# Nanobody variants against a Pseudomonas DUF2218 domain-containing protein

Target, a DUF2218 domain-containing protein from Pseudomonas: MLYVSQAQISNPQAAAYLARLCQHWGRAARVLYDGRQGVVLDERSRRILRLQGECLQITLQCYDLAALDALECSVGSQLGGLLLDPKQALDWQRCARQQVA

Starting nanobody (VHH), numbered sequentially along the chain: QVQLVESGGGLVQAGDSLRLSCAASGLTPFILDLGWFRQAPGREREFVASIDLFYGSTYGTDSVKGRFAISRDNAKNTMYLQMNSLKPEDTAVYYCAADDGTSLSGTFDYWGQGTQVTVSS

Structure prediction before any mutation:
Amino acid sequence: MLYVSQAQISNPQAAAYLARLCQHWGRAARVLYDGRQGVVLDERSRRILRLQGECLQITLQCYDLAALDALECSVGSQLGGLLLDPKQALDWQRCARQQVA
Amino acid sequence: QVQLVESGGGLVQAGDSLRLSCAASGLTPFILDLGWFRQAPGREREFVASIDLFYGSTYGTDSVKGRFAISRDNAKNTMYLQMNSLKPEDTAVYYCAADDGTSLSGTFDYWGQGTQVTVSS
């Protein structure tokens, strides 16, 4: 089962947040980045970020629901730190699809 | 511009094999998956199989598991669907598709025009 979760944030610093997140995650994972999009690749999960104007869209893909819960929390915490506002809540929307390995 | 061109469809007998090809061009570095979908007349388009372009992991729907195998030739930017033990129920238009993972719906973002596979009993 592939689980997908998506949230977005509008902020004048969205491009800077994208760059900083990709730089930070690139210390421990493979990251694709071109200034407007970032993808952090792990074997069983993906963090996909897309910038459109001041809107940063964040899409998470995981094959395990508990891992998805943890990833939502981790990304939310890291983004909250960048905004210097730990109360910044992301509104995650989920779906799940059947996929058999 | 992403372009996906399917080939290899045709008319076969139940029990036969076919190999579909998808020639992919214009793939951006942010395309993460290639896959196959199919649509029989009067039915919704359904997922068949996909391959992760970075880790090579493959996924397939239950109805084709053990009969169909997806693979990729990185040097040629070509994806294949090997279809064995074909059944009349496999009759459909088969579509090659590519996904960059940004759609909440979880369907794929780019599509070929399709190739017809017809399996007679």

All structures and binding outcomes here come from computation, not from measurement.

## Step 1: L32Y and S105R

Modelling L32Y with S105R suggests much poorer binding than for the starting design, which remains the reference. The binder's Leu32, in CDR1, lies against target Val39, Arg46 and Ile48, and its backbone hydrogen-bonds to Arg46. Binder Ser105, in CDR3, has no consistent partner. The variant cannot be placed reliably on the target, so its contacts are unknown.

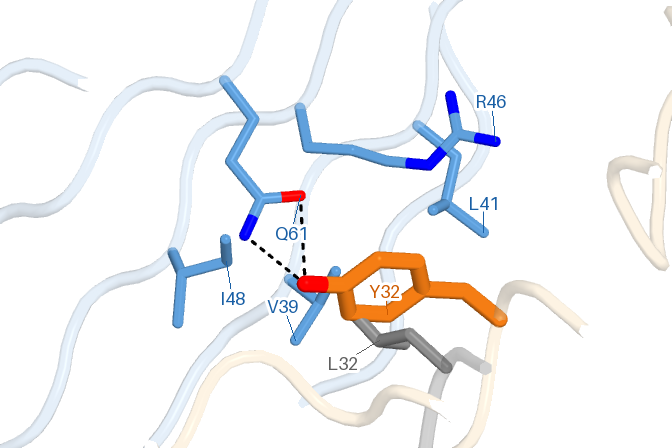
L32Y near target Val39, Arg46 and Ile48, with the old side chain gray, the new one orange and target residues blue. Throughout, dashed lines are the polar contacts of just the one model drawn; the text goes by what most predictions agree on, which may be fewer bonds.

## Step 2: L32Y and G106R

The predicted effect of L32Y with G106R is strongly unfavorable, and neither is kept. The binder's Gly106, in CDR3, only grazes target Arg97, and again no dependable complex emerges. The shared replacement, L32Y, is the natural suspect, although both variants also add an arginine to CDR3.

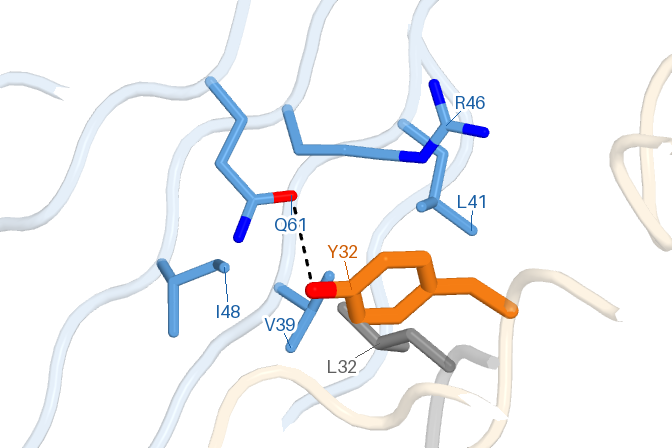
L32Y with target Val39, Leu41, Arg46 and Ile48.

## Step 3: F54R and Y59M

With F54R and Y59M, the complex is predicted to form much more readily, and this variant becomes the reference. In CDR2, binder Phe54 rests on target Arg30, Leu32 and Leu41. Arginine keeps the Leu41 contact but brings a positive charge near Arg30. Binder Tyr59 hydrogen-bonds to target Tyr63 and covers the tail from Gln99 to Ala101, whereas the flexible methionine lies against Tyr63 and Gln98. These contacts do not explain the gain, and neither replacement can be credited alone.

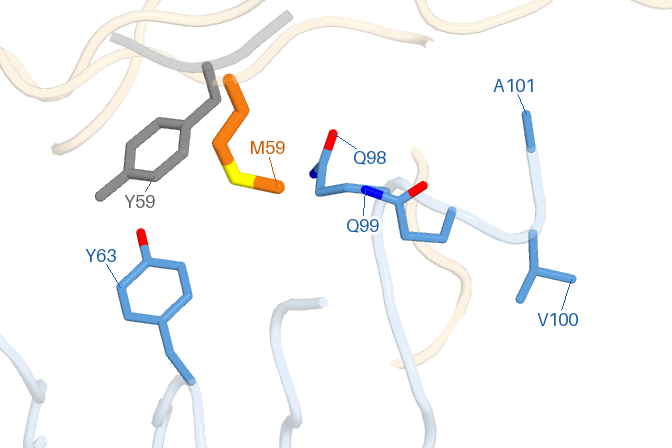
Y59M with target Tyr63 and the segment from Gln98 to Ala101.

## Step 4: G106S

With G106S, the binder likely ranks below the reference, so glycine stays. Both glycine and serine only brush target Arg97, leaving the loss unexplained by contacts. Glycine may permit a CDR3 backbone shape that serine adopts less easily.

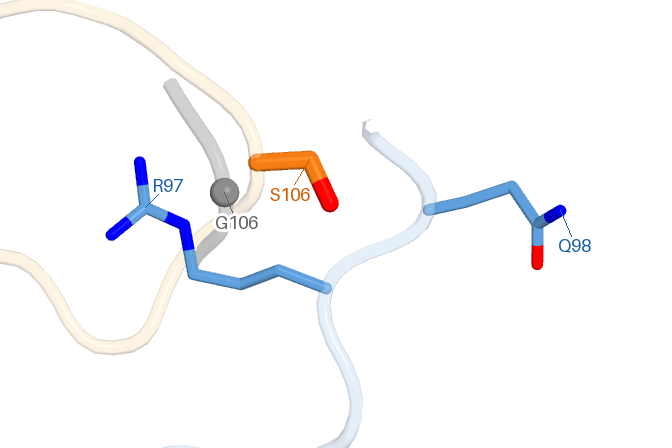
G106S beside target Arg97 and Gln98.

## Step 5: F30V

With F30V, the binder is expected to bind far less tightly, and the replacement is dropped. The binder's Phe30, in CDR1, spreads over target Leu32, Tyr33, Asp34, Gln37, Gly38 and Val39. The valine variant has no reliable placement. A short, branched side chain probably cannot cover the surface that the flat ring does.

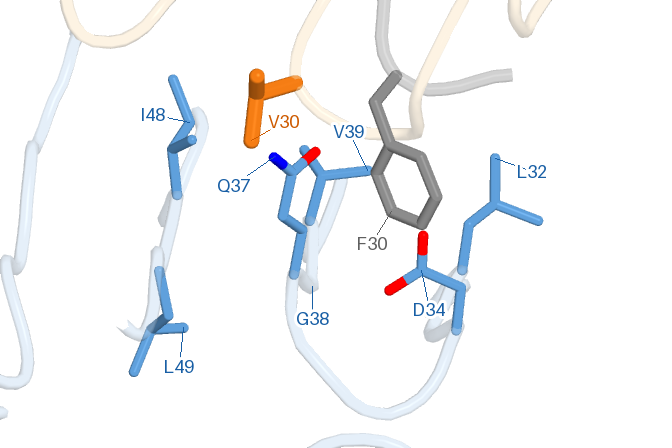
F30V with target Leu32, Asp34, Gln37, Gly38 and Val39.

## Step 6: M59Y and D100V

M59Y with D100V is a predicted loss for binding and is not carried forward. Restored binder Tyr59 contacts target Tyr63 but lacks methionine's contact with Gln98. In CDR3, binder Asp100 forms a salt bridge with target Arg50, while valine only skims Ile48. Binder Leu104 gains target Gln93, but binder Phe30 loses target Gly38 and binder Leu32 loses its backbone bond to target Arg46. Either replacement could be responsible.

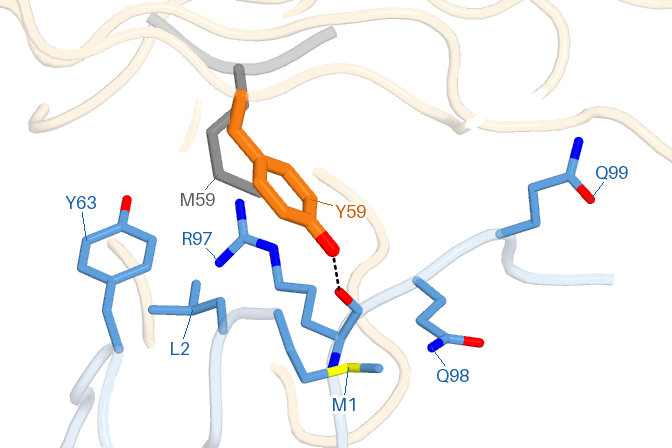
M59Y with target Leu2, Tyr63, Gln98 and Gln99.

## Step 7: D100R

Modelling D100R suggests better binding, and the variant becomes the reference. This is counterintuitive, because the salt bridge to target Arg50 gives way to neighboring positive charges. Binder Leu104 now reaches target Gln93, perhaps reflecting a better-seated CDR3, although that contact also appears in the less favorable step 6. The salt bridge seems dispensable, but the source of the gain is uncertain.

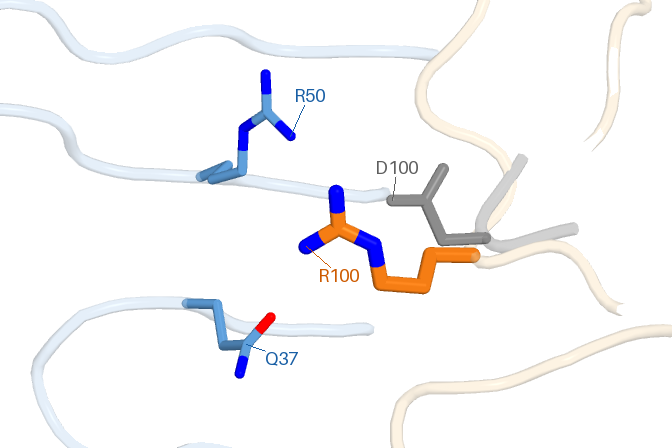
D100R with target Gln37 and Arg50.

## Step 8: L32Y

The computed effect of L32Y alone is strongly unfavorable, and leucine is retained. As in steps 1 and 2, the binder finds no dependable position, so this replacement could account for those results by itself. The site formed by target Val39, Arg46 and Ile48 probably accommodates leucine but not a longer, rigid ring with a polar tip.

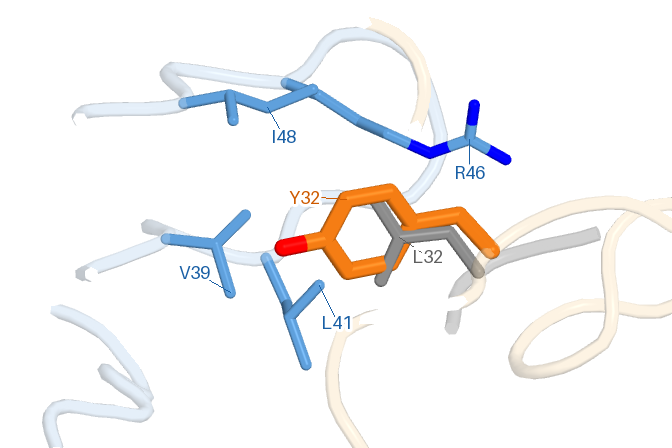
L32Y with target Val39, Leu41, Arg46 and Ile48.

## Step 9: D33Y and R100E

If the binder carries D33Y and R100E, its complex is predicted to form much less readily, so the reference stands. Binder Asp33, in CDR1, pairs with target Arg46. Tyrosine instead lies against target Gln61 and hydrogen-bonds to it, and binder Leu32 loses its backbone bond to Arg46. Binder Glu100 restores a salt bridge to target Arg50, and binder Asp99 gains one to target Arg97, without rescuing the variant. The weaker hold on Arg46 may contribute, as may the removal of binder Arg100.

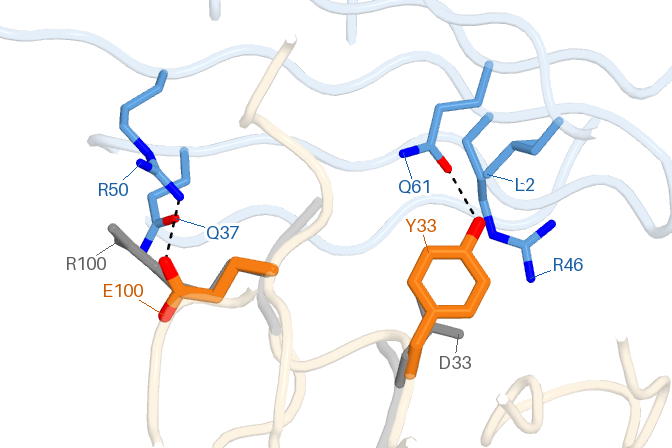
D33Y and R100E with target Arg46, Arg50 and Gln61.

## Step 10: G101Q and L104D

With G101Q and L104D, the binder likely ranks far below the reference, and both are discarded. In CDR3, binder Gly101 sits lightly against target Ile48, Thr59 and Gln61, while binder Leu104 lies across target Val4, Gln6, Gln93, Arg94 and Cys95. The variant yields no trustworthy complex. Glutamine may be too large for the glycine's space, and aspartate would put a charge where leucine covers strand surface, but these effects are not separated.

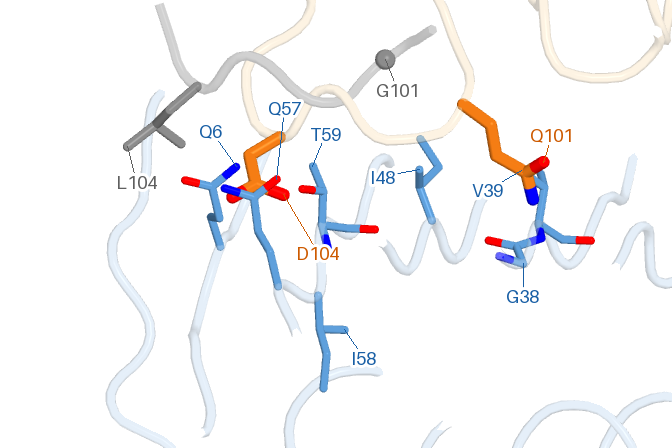
G101Q and L104D laid onto the earlier design's pose, with target Gln6, Ile48, Gln57 and Thr59.

## Step 11: F30Y and Y55K

With F30Y and Y55K, the binder is expected to bind about as tightly, and the reference is unchanged. Binder Tyr30 keeps most of the phenylalanine's footprint and adds hydrogen bonds to the backbone of target Tyr33 and Asp34. In CDR2, binder Tyr55 rests on target Asp42 and Glu43. Lysine hydrogen-bonds to their backbone and still contacts Glu43, and its charge should suit this acidic stretch. Both replacements may be tolerated, or their effects may cancel.

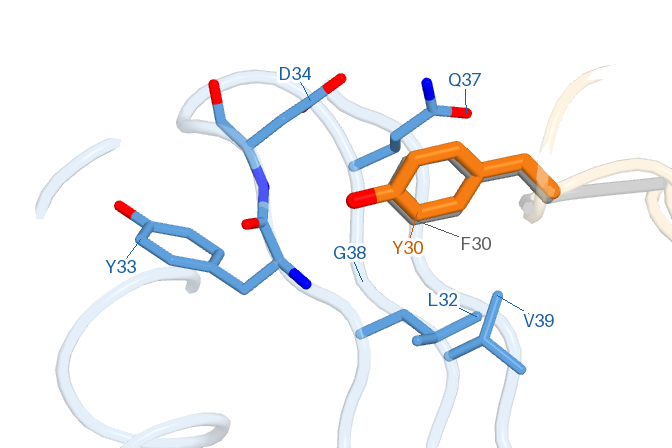
F30Y with target Leu32, Tyr33, Asp34, Gln37 and Val39.

## Step 12: R54L and M59Y

R54L with M59Y is a large predicted loss, and neither is adopted. Binder Leu54 contacts target Arg30 and Leu41, removing the like-charge pairing. Binder Met59, which lies against target Leu2 in this reference, gives way to a tyrosine that hydrogen-bonds to target Tyr63 and touches Ala101. Binder Leu104 loses target Gln93. Together with steps 3 and 6, this hints that methionine suits position 59 better than tyrosine, though the position never changes alone.

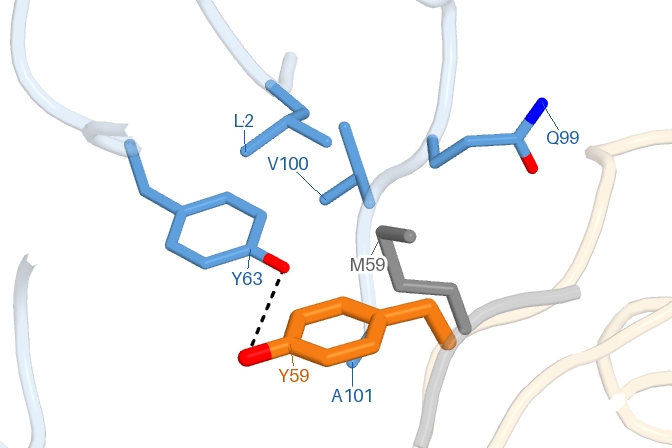
M59Y with target Leu2, Tyr63 and Ala101.

## Step 13: D52Y and R54Y

Modelling D52Y with R54Y suggests better binding, and the pair enters the reference. Binder Asp52, in CDR2, forms a salt bridge with target Arg46. Tyrosine instead lies against Arg46 and Glu43 and hydrogen-bonds to the backbone of target Asp42. Binder Tyr54 covers target Arg30, Leu32 and Leu41 without a competing charge, and binder Tyr55 gains packing and a backbone hydrogen bond at Leu41. The broader aromatic coverage plausibly outweighs the lost salt bridge and the lost backbone bonds from binder Leu32 and Ser103 to target Arg46 and Arg97, respectively. Credit belongs to the pair.

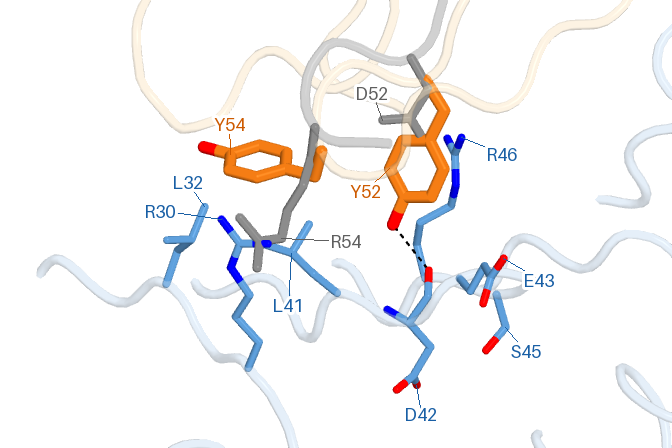
D52Y and R54Y with target Arg30, Leu32, Leu41, Asp42, Glu43 and Arg46.

## Step 14: T102S

The predicted effect of T102S is roughly neutral, so threonine stays. Both residues at this CDR3 position bond through their backbone to target Gln6, and serine also contacts and hydrogen-bonds to target Arg50. Binder Asp33 gains a salt bridge to target Arg97, while binder Leu32 loses its packing against target Arg46. The threonine methyl group appears unimportant, and the added polar contacts bring no net advantage.

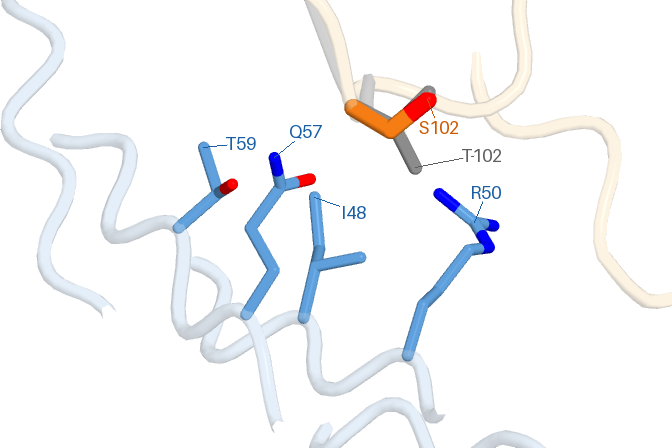
T102S with target Ile48, Arg50, Gln57 and Thr59.

## Step 15: F30L and F108S

With F30L and F108S, the complex is predicted to form far less readily, and the reference is kept. Binder Leu30 retains target Leu32 and Gln37 but loses Tyr33, Asp34 and Val39. Binder Tyr55 also loses its bond to target Leu41, and binder Leu104 leaves target Gln93. The shrunken footprint at position 30 agrees with step 5. Binder position 108 has no consistent target contact with either residue, but removing its ring could disturb CDR3 from within.

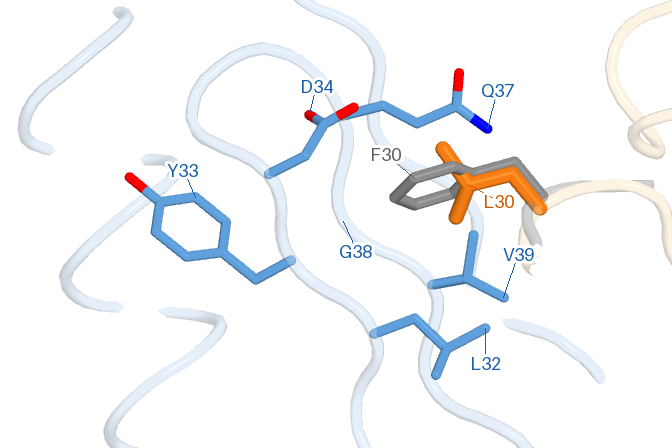
F30L with target Leu32, Tyr33, Asp34, Gln37 and Val39.

## Step 16: Y55F and D99R

With Y55F and D99R, the binder likely ranks far below the reference, so both are set aside. No reliable complex is obtained. Phenylalanine lacks the hydroxyl that presumably links binder Tyr55 to the backbone of target Leu41. Binder Asp99 has no regular target partner, but reversing its charge next to binder Arg100 could reshape CDR3. The cause remains unresolved.

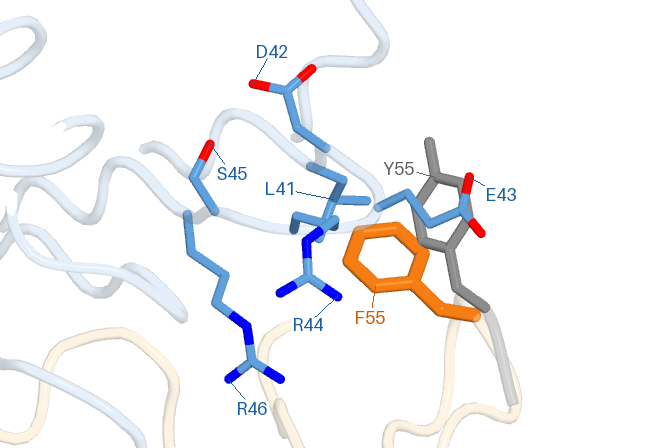
Y55F laid onto the earlier design's pose, with target Leu41, Asp42, Glu43 and Arg46.

## Step 17: Y55W and G101R

With Y55W and G101R, the binder is expected to bind much less tightly, and the reference holds. Binder Trp55 keeps the backbone bond to target Leu41 and the contacts with Asp42 and Glu43, but no longer packs against Leu41. Binder Arg101 replaces a glycine with a long side chain whose charge approaches target Arg50, and binder Leu104 loses target Gln93. As in step 10, crowding at position 101 is plausible but not isolated.

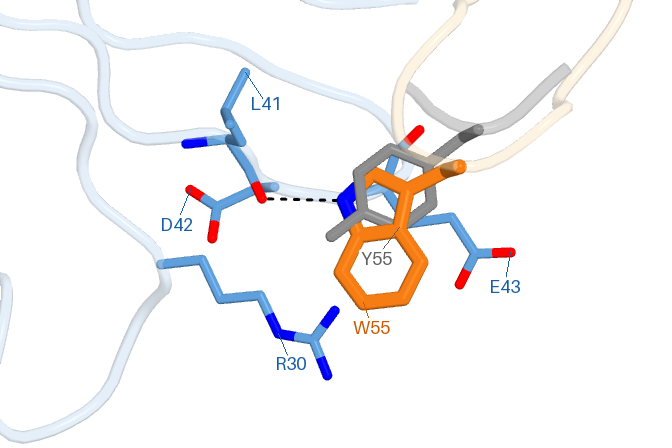
Y55W with target Arg30, Leu41, Asp42 and Glu43.

## Step 18: Y55P and G106L

Y55P with G106L is a large computed loss and is not retained. Binder Pro55 only grazes target Glu43, and its CDR2 neighbors shift. Binder Tyr52 trades target Asp42 and Glu43 for Leu2 and Tyr63, while binder Tyr54 loses target Arg30. Binder Leu106 rests on target Arg97, where glycine has no stable contact in this reference. Proline probably disrupts CDR2, and step 4 suggests that losing Gly106 adds to the cost.

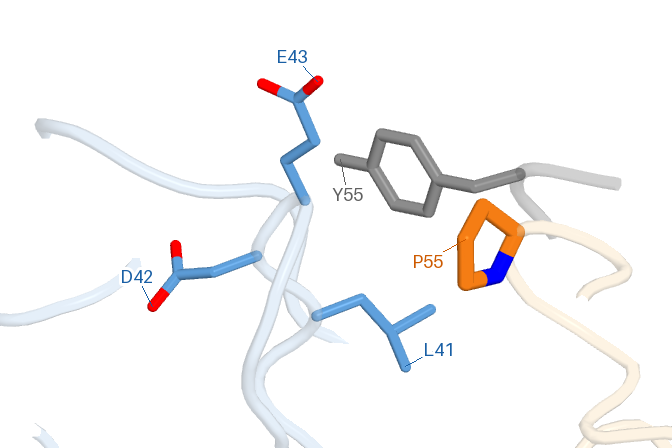
Y55P with target Leu41, Asp42 and Glu43.

## The final design and what the target favors

The best design is the reference from step 13. It differs from the start by D52Y, F54Y, Y59M and D100R, is predicted to bind far better, and has a confidently modelled interface.

Final sequence: QVQLVESGGGLVQAGDSLRLSCAASGLTPFILDLGWFRQAPGREREFVASIYLYYGSTMGTDSVKGRFAISRDNAKNTMYLQMNSLKPEDTAVYYCAADRGTSLSGTFDYWGQGTQVTVSS

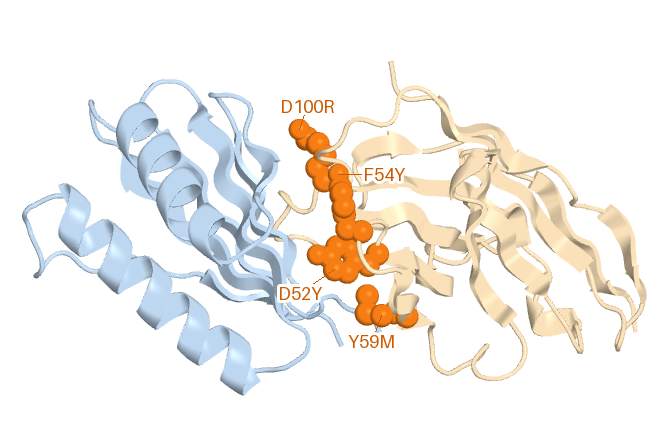
The final complex, with the target pale blue, the binder pale orange and side chains that differ from the start as orange spheres.

In CDR1, the predictions favor an aromatic ring at binder position 30, covering the target strand surface around Leu32, Tyr33, Gln37 and Val39. They favor leucine at binder position 32, against target Val39, Arg46 and Ile48, with binder Asp33 alongside to pair with Arg46.

In CDR2, they favor tyrosines at 52, 54 and 55, which together cover target Arg30, Leu41 to Glu43 and Arg46. Hydrogen bonding to the target backbone appears useful here, and lysine may also serve at 55. Methionine is preferred at 59, against target Leu2, Tyr63 and Val100, although this evidence comes from paired replacements.

In CDR3, they favor arginine over aspartate at 100 despite nearby target Arg50. Threonine or serine suits 102, whose backbone bonds to target Gln6. The best design also keeps a hydrophobic leucine at 104, against target Gln6, Gln93 and Cys95, and glycines at 101 and 106.

The predictions most clearly disfavor valine at binder position 30, tyrosine at 32 and, less strongly, serine at 106. Paired replacements also caution against bulk at 101, charge at 104 and proline at 55. Salt bridges alone are a poor guide on this target, since predicted binding improves in the steps that exchange Asp100 for arginine and Asp52 for tyrosine.